The target was the sporulation protein YqfC from Laceyella, possibly a single domain of it: MRKWASDFFDLPADVTQELPRVEMLGSSQCLVENIRDVERFEPQQLTLKLTQGRLSIRGQSLNIKTITPGMILIEGQIHSLSYEE

The starting binder was an antibody Fv: VH: DVQLQESGPSLVKPSQTLSLTCSVTGDLGSVDRVSWIRKFPGNRLEYMGYVSKSGETYYNPSLKSRISITRDTSKNQYYLDLNSVTTEDTATYYCANGGLSYWGQGTLVTVSA VL: DIVLTQSPATLSVTPGNSVSLSCRASQSINAHLHWYQQKSHESPRLLIKAASLRASGIPSRFSGSGSGTDFTLSINSVETEDFGMYFCQQSYQLPYTFGGGTKLEIK

The two are predicted to dock like this:
């Protein structure tokens, strides 16, 4: 999928691999790749530091299921995602 | 990187208002809210409350209506006012971002007659 | 309010040895538990967030574990720079609360 997204948008692979990648399984699980840090972790909100800006994930009963370098699996009731400066 | 720095008087008399300023510089995006925390003698930490960039506030019920946290968006400054202080309010006061990952250096405020 | 109980209050250790510090929550807080170090005359320094994630720049000898009510901060091969106070903090609900701290001192 990552390679396909790069080819589809005619972007260099470098650029697309540095971009955050968000995969949703319904509204209950969210996998985010290419994150730099976790800046906020509360049941109603996670804020993830990106290469540029932030990704805010809002909901209820939010928890981190798995953390690996650069990648985080979030579970709970996910209501919204927003990119922030 | 973001930097937070507290400023204000180090000595306040009982019944007066304790007023502190938190100045924020650097990566302002890392500061979604400014929180105030104090550390009492004996190493007890108390979360006091926050104000967000949009002006939303939270105050610890333990401070009842004595606390006010405000901000000046044009100056990137955040303010703590604690009314009707007593000697029990003697503590080191810190400002921090909402997630408490970046802290100021702290300022000791002594409440004494 | 969620009460965080830290034990022991003081832990004496010879440099090079390993230690574990405990934080127990009065109710389940899932993984919303963070660890701080505070040395004399310094502000708190975030060590571990979300129970097990090391903050940027934190040496690998620090690790965190636990979920729910019981959490542990482990320091493998303690160094002289590690002595000081350690606090846990929960972000599960407002007001955020801190543990009473563990003082790590040289034996």
């Amino acid at each position: 999928m990552r390679k396909w997204a790069s080819d589809f948008f005619d972007l260099p692979a470098d650029v697309t691999q540095e971009l955050p990648r968000v995969e949703m399984l319904g509204s209950s699980q969210c996998l985010v790749e290419n994150i730099r840090d976790v800046e906020r972790f509360e049941p109603q909100q996670l804020t993830l530091k990106l290469t540029q800006g932030r990704l805010s994930i809002r909901g209820q009963s939010l928890n981190i299921k798995t953390i690996t370098p650069g990648m985080i699996l979030i579970e709970g009731q996910i209501h919204s995602l927003s990119y922030e400066e | 990187d973001v930097q937070l720095q507290e400023s204000g008087p180090s000595l306040v008399k009982p019944s007066q208002t304790l007023s502190l300023t938190c100045s924020v510089t650097g990566d302002l995006g890392s500061v979604d809210r400014v929180s105030w925390i104090r550390k009492f003698p004996g190493n007890r930490l108390e979360y006091m409350g926050y104000v967000s960039k949009s002006g939303e506030t939270y105050y610890n019920p333990s401070l009842k209506s004595r606390i006010s946290i405000t901000r000046d968006t044009s100056k990137n400054q955040y303010y703590l006012d604690l009314n009707s202080v007593t000697t029990e309010d003697t503590a080191t006061y810190y400002c921090a971002n909402g997630g408490l990952s970046y802290w100021g250096q702290g300022t000791l405020v002594t409440v004494s007659a | 309010d969620i009460v965080l109980t830290q034990s022991p209050a003081t832990l004496s250790v010879t440099p090079g040895n390993s230690v574990s510090l405990s934080c127990r929550a009065s109710q389940s807080i899932n993984a919303h538990l963070h660890w701080y170090q505070q040395k004399s005359h310094e502000s708190p320094r975030l060590l571990i967030k979300a129970a097990s994630l090391r903050a940027s720049g934190i040496p690998s000898r620090f690790s965190g574990s636990g979920s729910g009510t019981d959490f542990t901060l482990s320091i493998n091969s303690v160094e002289t720079e590690d002595f000081g106070m350690y606090f846990c903090q929960q972000s599960y609900q407002l007001p955020y609360t801190f543990g009473g701290g563990t003082k790590l001192e040289i034996k």

The site comprised target strand residues D37 to E42, L46, N63, I64 and I67, and loop residues P43 and L62. In the starting design, the light chain surrounded target F41 and reached the hydrophobic V38 and I67, while heavy CDR-H1 formed salt bridges with target R40, E42, K49 and R54.

Binder residues are labelled heavy or light and numbered sequentially along each chain. All structures and outcomes here were predicted rather than measured, and real binding may differ.

## Trial 1: light S91N

Light S91N, in CDR-L3, left predicted binding about the same. Asparagine hydrogen-bonded to the backbone of target F41 as serine had, suggesting that either small polar side chain could serve. The starting design was retained.

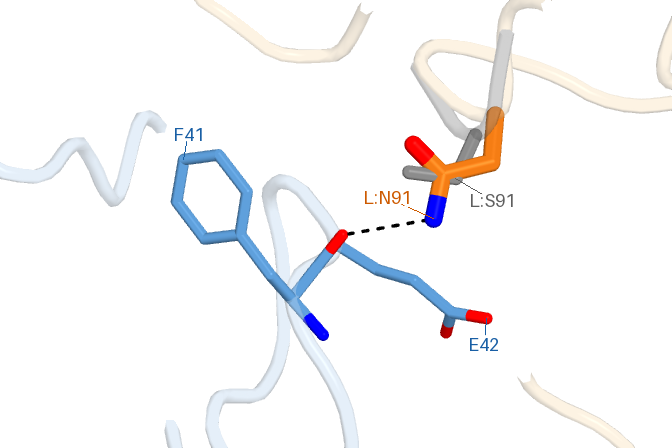
Light S91N beside target F41 and E42, with the old side chain gray, the new one orange and target residues blue. Dashes in these pictures mark polar contacts in a single prediction; the description keeps to bonds found in a majority of the models.

## Trial 2: heavy D27G + heavy S30P + light L53Y

With heavy D27G + heavy S30P + light L53Y, predicted binding was far weaker, and no reliable complex emerged. The substitutions removed the heavy D27 charge that had paired with target K49 and R54, and the heavy S30 hydroxyl near R54. They also put a bulky ring where light L53 had met target V38 and I67. Any of these could have contributed.

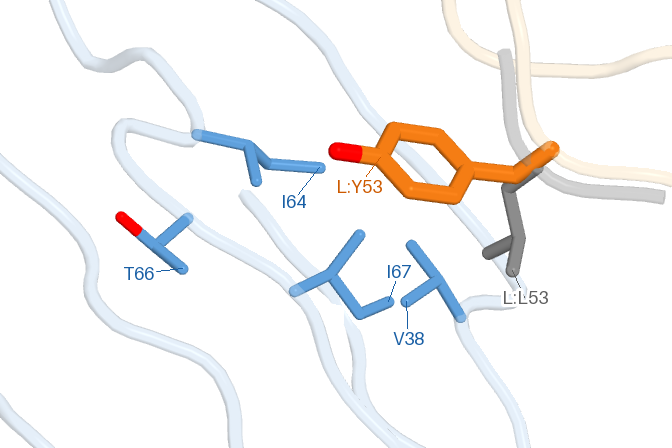
Light L53Y with target V38, I64, T66 and I67.

## Trial 3: heavy G29P + light L53Q

Heavy G29P + light L53Q sent computed binding sharply down, again without a dependable pose. Proline may have distorted CDR-H1 where its backbone had bonded to target R54, and polar glutamine may have suited target V38 and I67 less well than leucine.

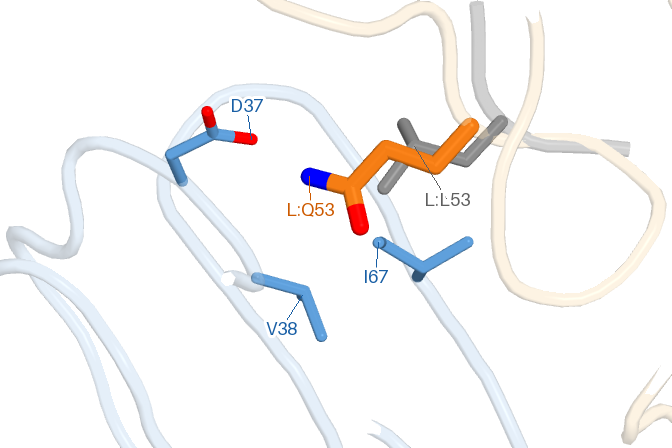
Light L53Q with target D37, V38 and I67.

## Trial 4: heavy G99N + light H32W + light S91N

The predicted effect of heavy G99N + light H32W + light S91N was positive, making this the best design so far. In CDR-L1, light H32 had rested against target F41, E42 and P43. The larger tryptophan also covered L46, L62, N63 and I64, keeping the hydrogen bond to the L62 backbone but losing the one to F41. In CDR-H3, heavy N99 packed against target F41, where glycine had only grazed E39.

Light N91 kept its backbone bond, while heavy G29 and S30 lost their bonds to target R54. Since light S91N alone had been neutral, the added packing probably explained the gain, though neither of the other substitutions was isolated.

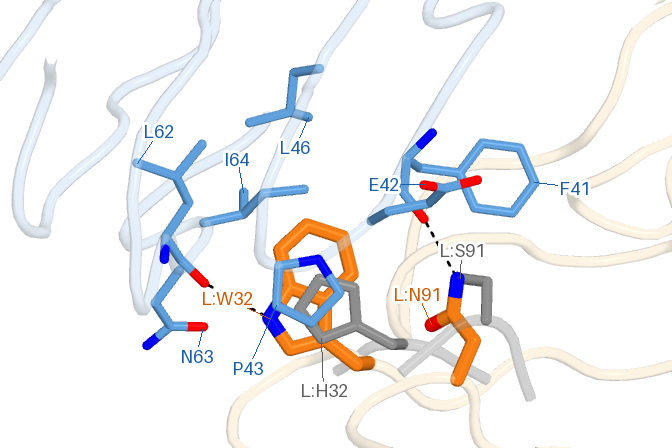
Light H32W and light S91N with target F41 to P43, L46 and L62 to I64.

## Trial 5: heavy D32N

Heavy D32N made predicted binding weaker than in the trial 4 design. This CDR-H1 aspartate had formed a salt bridge with target R40, whereas asparagine, similar in size but neutral, held no lasting contact. The negative charge therefore seemed to matter, and aspartate stayed.

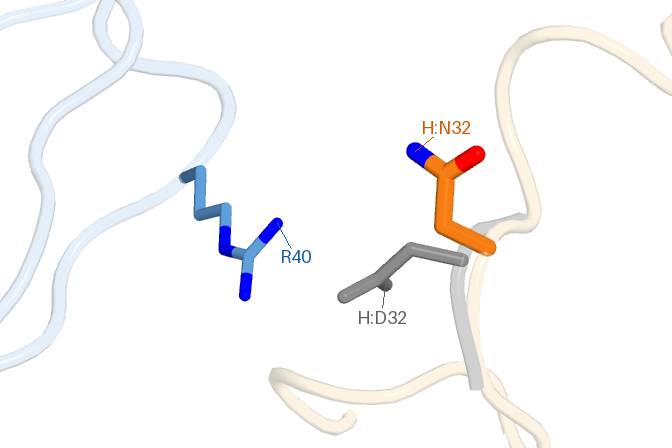
Heavy D32N with target R40.

## Trial 6: light W32F + light H34Y

Light W32F + light H34Y had a strongly negative predicted effect. Phenylalanine still lay against target F41, E42 and P43, but lost L46 and L62 to I64, and had no ring NH to offer the L62 backbone. Light H34 had packed against target F41, which tyrosine hardly reached. Either loss could have been costly.

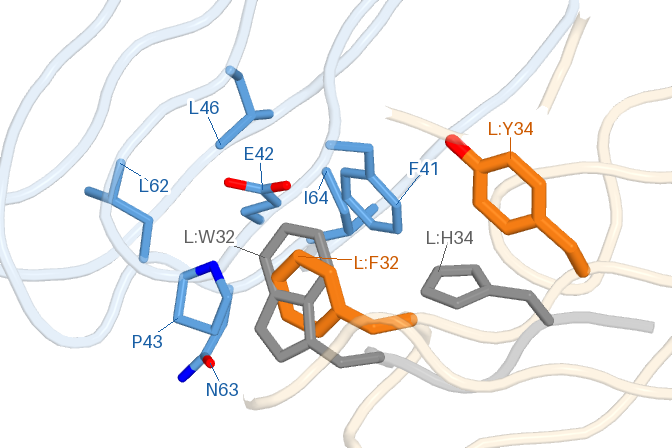
Light W32F and light H34Y with target F41 to P43, L46 and L62 to I64.

## Trial 7: heavy N99R + light L53V + light Y92D

After heavy N99R + light L53V + light Y92D, computed binding went far down. The binder could not be placed with confidence, so explanations remained tentative. Arginine may have been crowded or repelled near target R40, valine shortened the side chain facing V38 and I67, and aspartate introduced a charge near nonpolar P43.

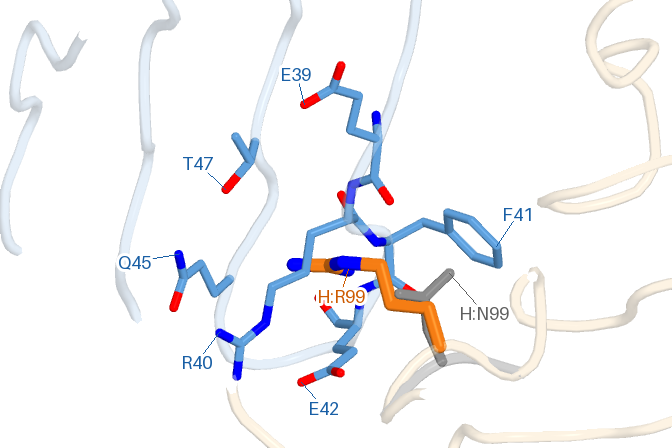
Heavy N99R, laid onto the earlier design's pose, with target E39 to E42, Q45 and T47.

## Trial 8: heavy G98D + light N30G

Heavy G98D + light N30G produced no clear change in predicted binding. Heavy D98 gained a salt bridge with target R40 where glycine had made no stable contact, while light G30 gave up most of asparagine's packing against target N63. An extra salt bridge thus did not guarantee a gain, and the pair was not kept.

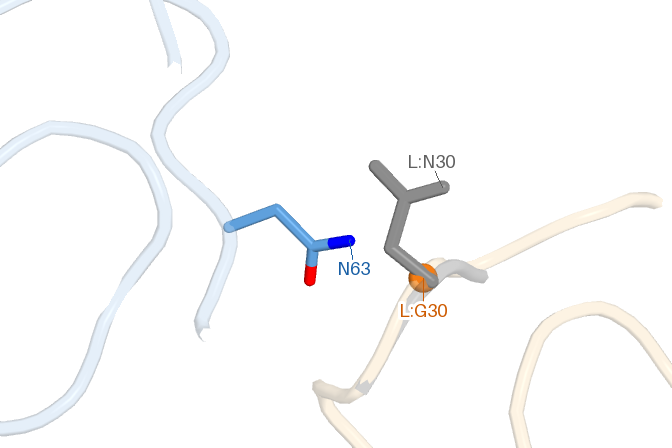
Light N30G with target N63.

## Trial 9: light N30G + light N91A

For light N30G + light N91A, predicted binding was much weaker, with no trustworthy pose. Light N30G had been tolerated in trial 8, so suspicion fell on the alanine, whose side chain could not hydrogen-bond to the target F41 backbone as serine and asparagine had.

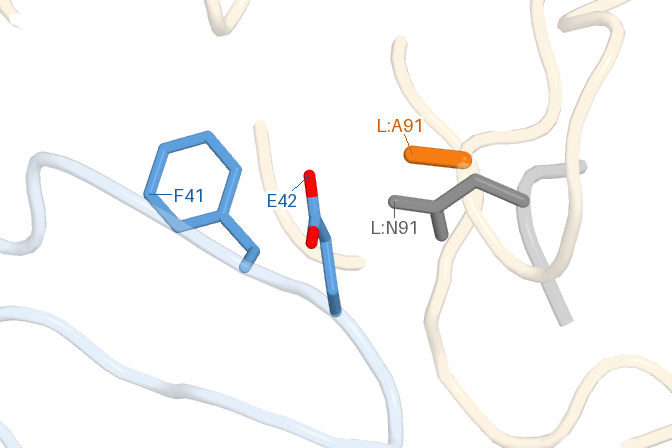
Light N91A with target F41 and E42.

## Trial 10: light A31L

Light A31L alone drove computed binding steeply down. Alanine had made a backbone hydrogen bond to target N63, which leucine exchanged for packing against I64. The larger side chain may have pushed CDR-L1 out of a close fit.

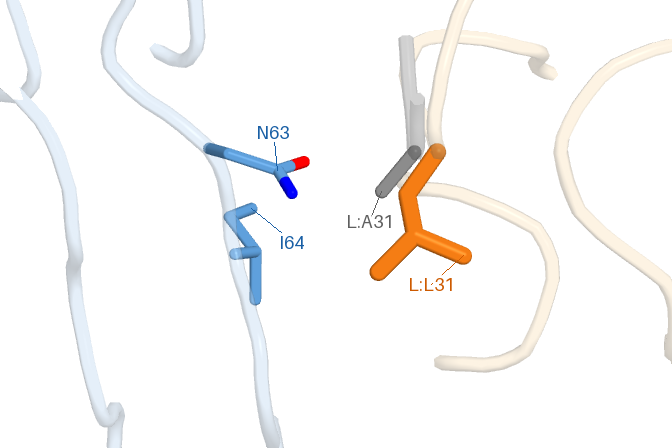
Light A31L with target N63 and I64.

## Trial 11: light A50L + light L53M

Light A50L + light L53M gave stronger predicted binding, and both CDR-L2 substitutions joined those of trial 4 in the best design so far. Light A50 had scarcely reached target I64, whereas leucine packed against V38, F41 and I64. Light M53 kept the contacts with target V38 and I67 and added D37. Better filling of this hydrophobic patch apparently outweighed light W32's lost packing against target N63 and I64, although each substitution's share was unknown.

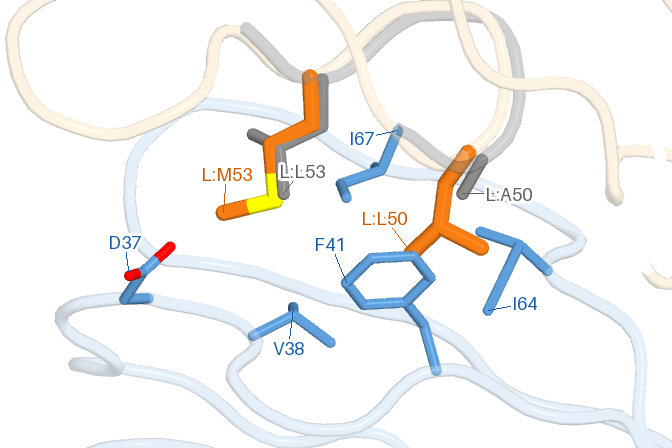
Light A50L and light L53M with target D37, V38, F41, I64 and I67.

## Trial 12: heavy D32I + light Y96F

The predicted effect of heavy D32I + light Y96F was large and negative. Isoleucine could not maintain the salt bridge with target R40, echoing trial 5. In CDR-L3, removing the tyrosine hydroxyl ended a marginal contact with target E42, which may have added to the cost.

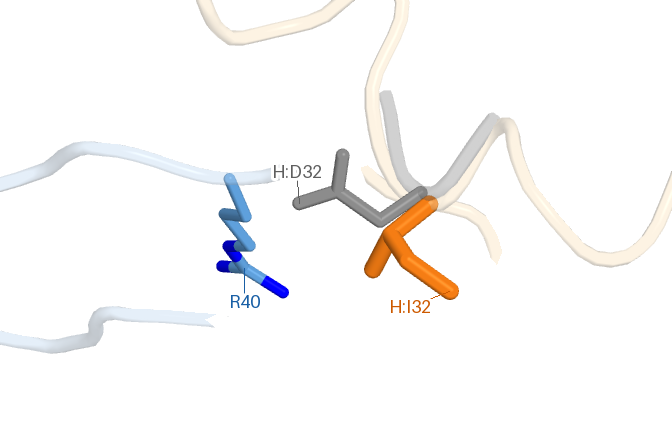
Heavy D32I with target R40.

## Trial 13: light N30G

With light N30G on its own, computed binding went up, and the variant became the best design so far. Glycine only brushed target N63, where asparagine had packed, but light W32 regained its contact with that residue. A more flexible loop may have let the tryptophan settle. The same substitution had brought no gain in trial 8, perhaps because heavy G98D accompanied it or because CDR-L2 then differed.

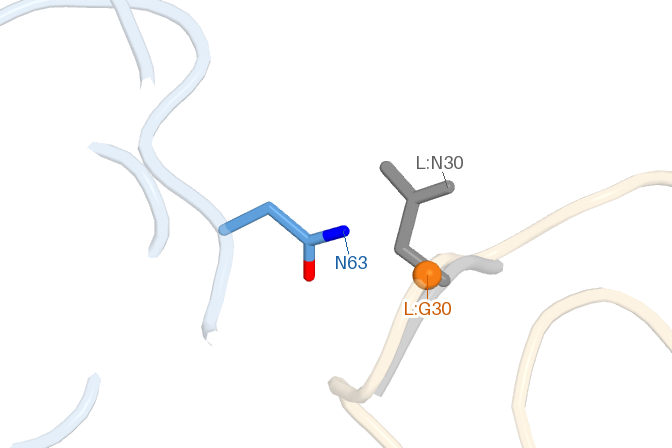
Light N30G beside target N63.

## Trial 14: heavy N99G + light G30D + light W32F

Heavy N99G + light G30D + light W32F left predicted binding far weaker. Heavy G99 lost most of the contact with target F41, while light D30 packed against target N63. Light F32 lacked the contact with target L46 and the hydrogen bond to L62, as in trial 6. Both results suggested a preference for tryptophan, though neither isolated it.

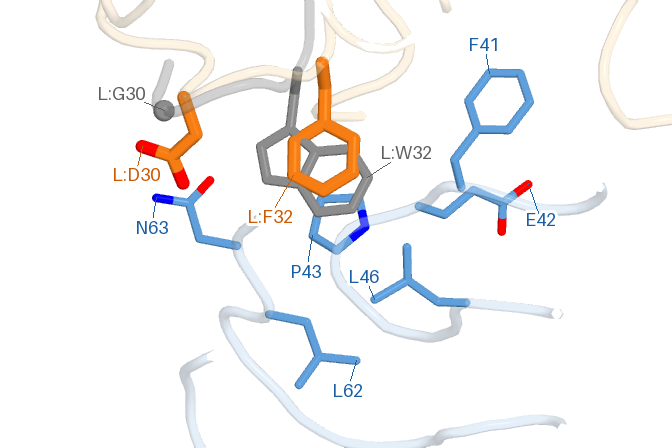
Light W32F and light G30D with target F41 to P43, L46, L62 and N63.

## Trial 15: light A55S

Light A55S had an essentially neutral predicted effect and was not kept. Neither residue at this CDR-L2 position made a persistent contact with the target.

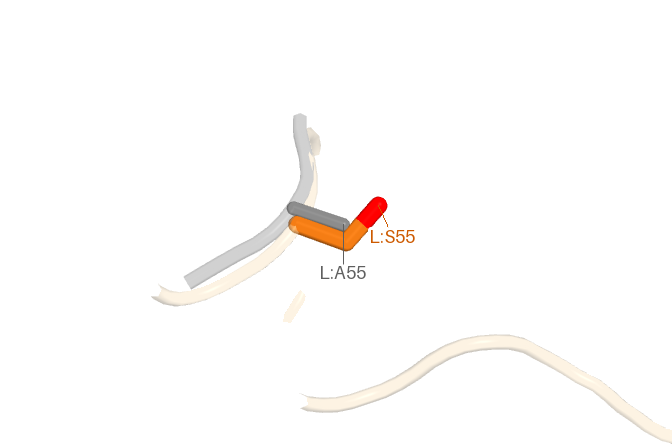
Light A55S, with no target residue close enough to be drawn.

## What the target favored

The best design overall came from trial 13 and carried heavy G99N + light N30G + light H32W + light A50L + light L53M + light S91N. Its predicted binding was far stronger than at the start, and its interface was modelled with confidence.

Its sequence was: VH: DVQLQESGPSLVKPSQTLSLTCSVTGDLGSVDRVSWIRKFPGNRLEYMGYVSKSGETYYNPSLKSRISITRDTSKNQYYLDLNSVTTEDTATYYCANGNLSYWGQGTLVTVSA VL: DIVLTQSPATLSVTPGNSVSLSCRASQSIGAWLHWYQQKSHESPRLLIKLASMRASGIPSRFSGSGSGTDFTLSINSVETEDFGMYFCQQNYQLPYTFGGGTKLEIK

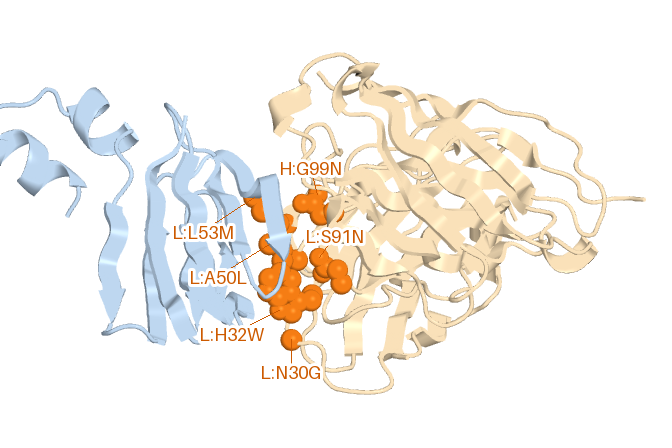
The final complex, with the target pale blue, the binder pale orange and side chains that differ from the start as orange spheres.

The predictions favored enclosing target F41 and covering the hydrophobic surface beside it. Tryptophan at light 32 combined broad packing with a hydrogen bond to the target L62 backbone. Nonpolar light L50 and M53 together covered target V38, I64 and I67, while light H34 and heavy N99 also lay against F41.

Around this core, the predictions favored a small hydrogen-bonding side chain at light 91, a negative charge at heavy 32 for target R40, and little bulk at light 30 and 31. Salt bridges from light K49 to target D37 and from heavy R33 to target E42 persisted, but were never tested by substitution.

The clearest changes to avoid were neutralizing heavy D32 and enlarging light A31 to leucine. Combined substitutions also argued, less directly, against shrinking light W32, removing the polar group at light 91, and placing proline in heavy CDR-H1.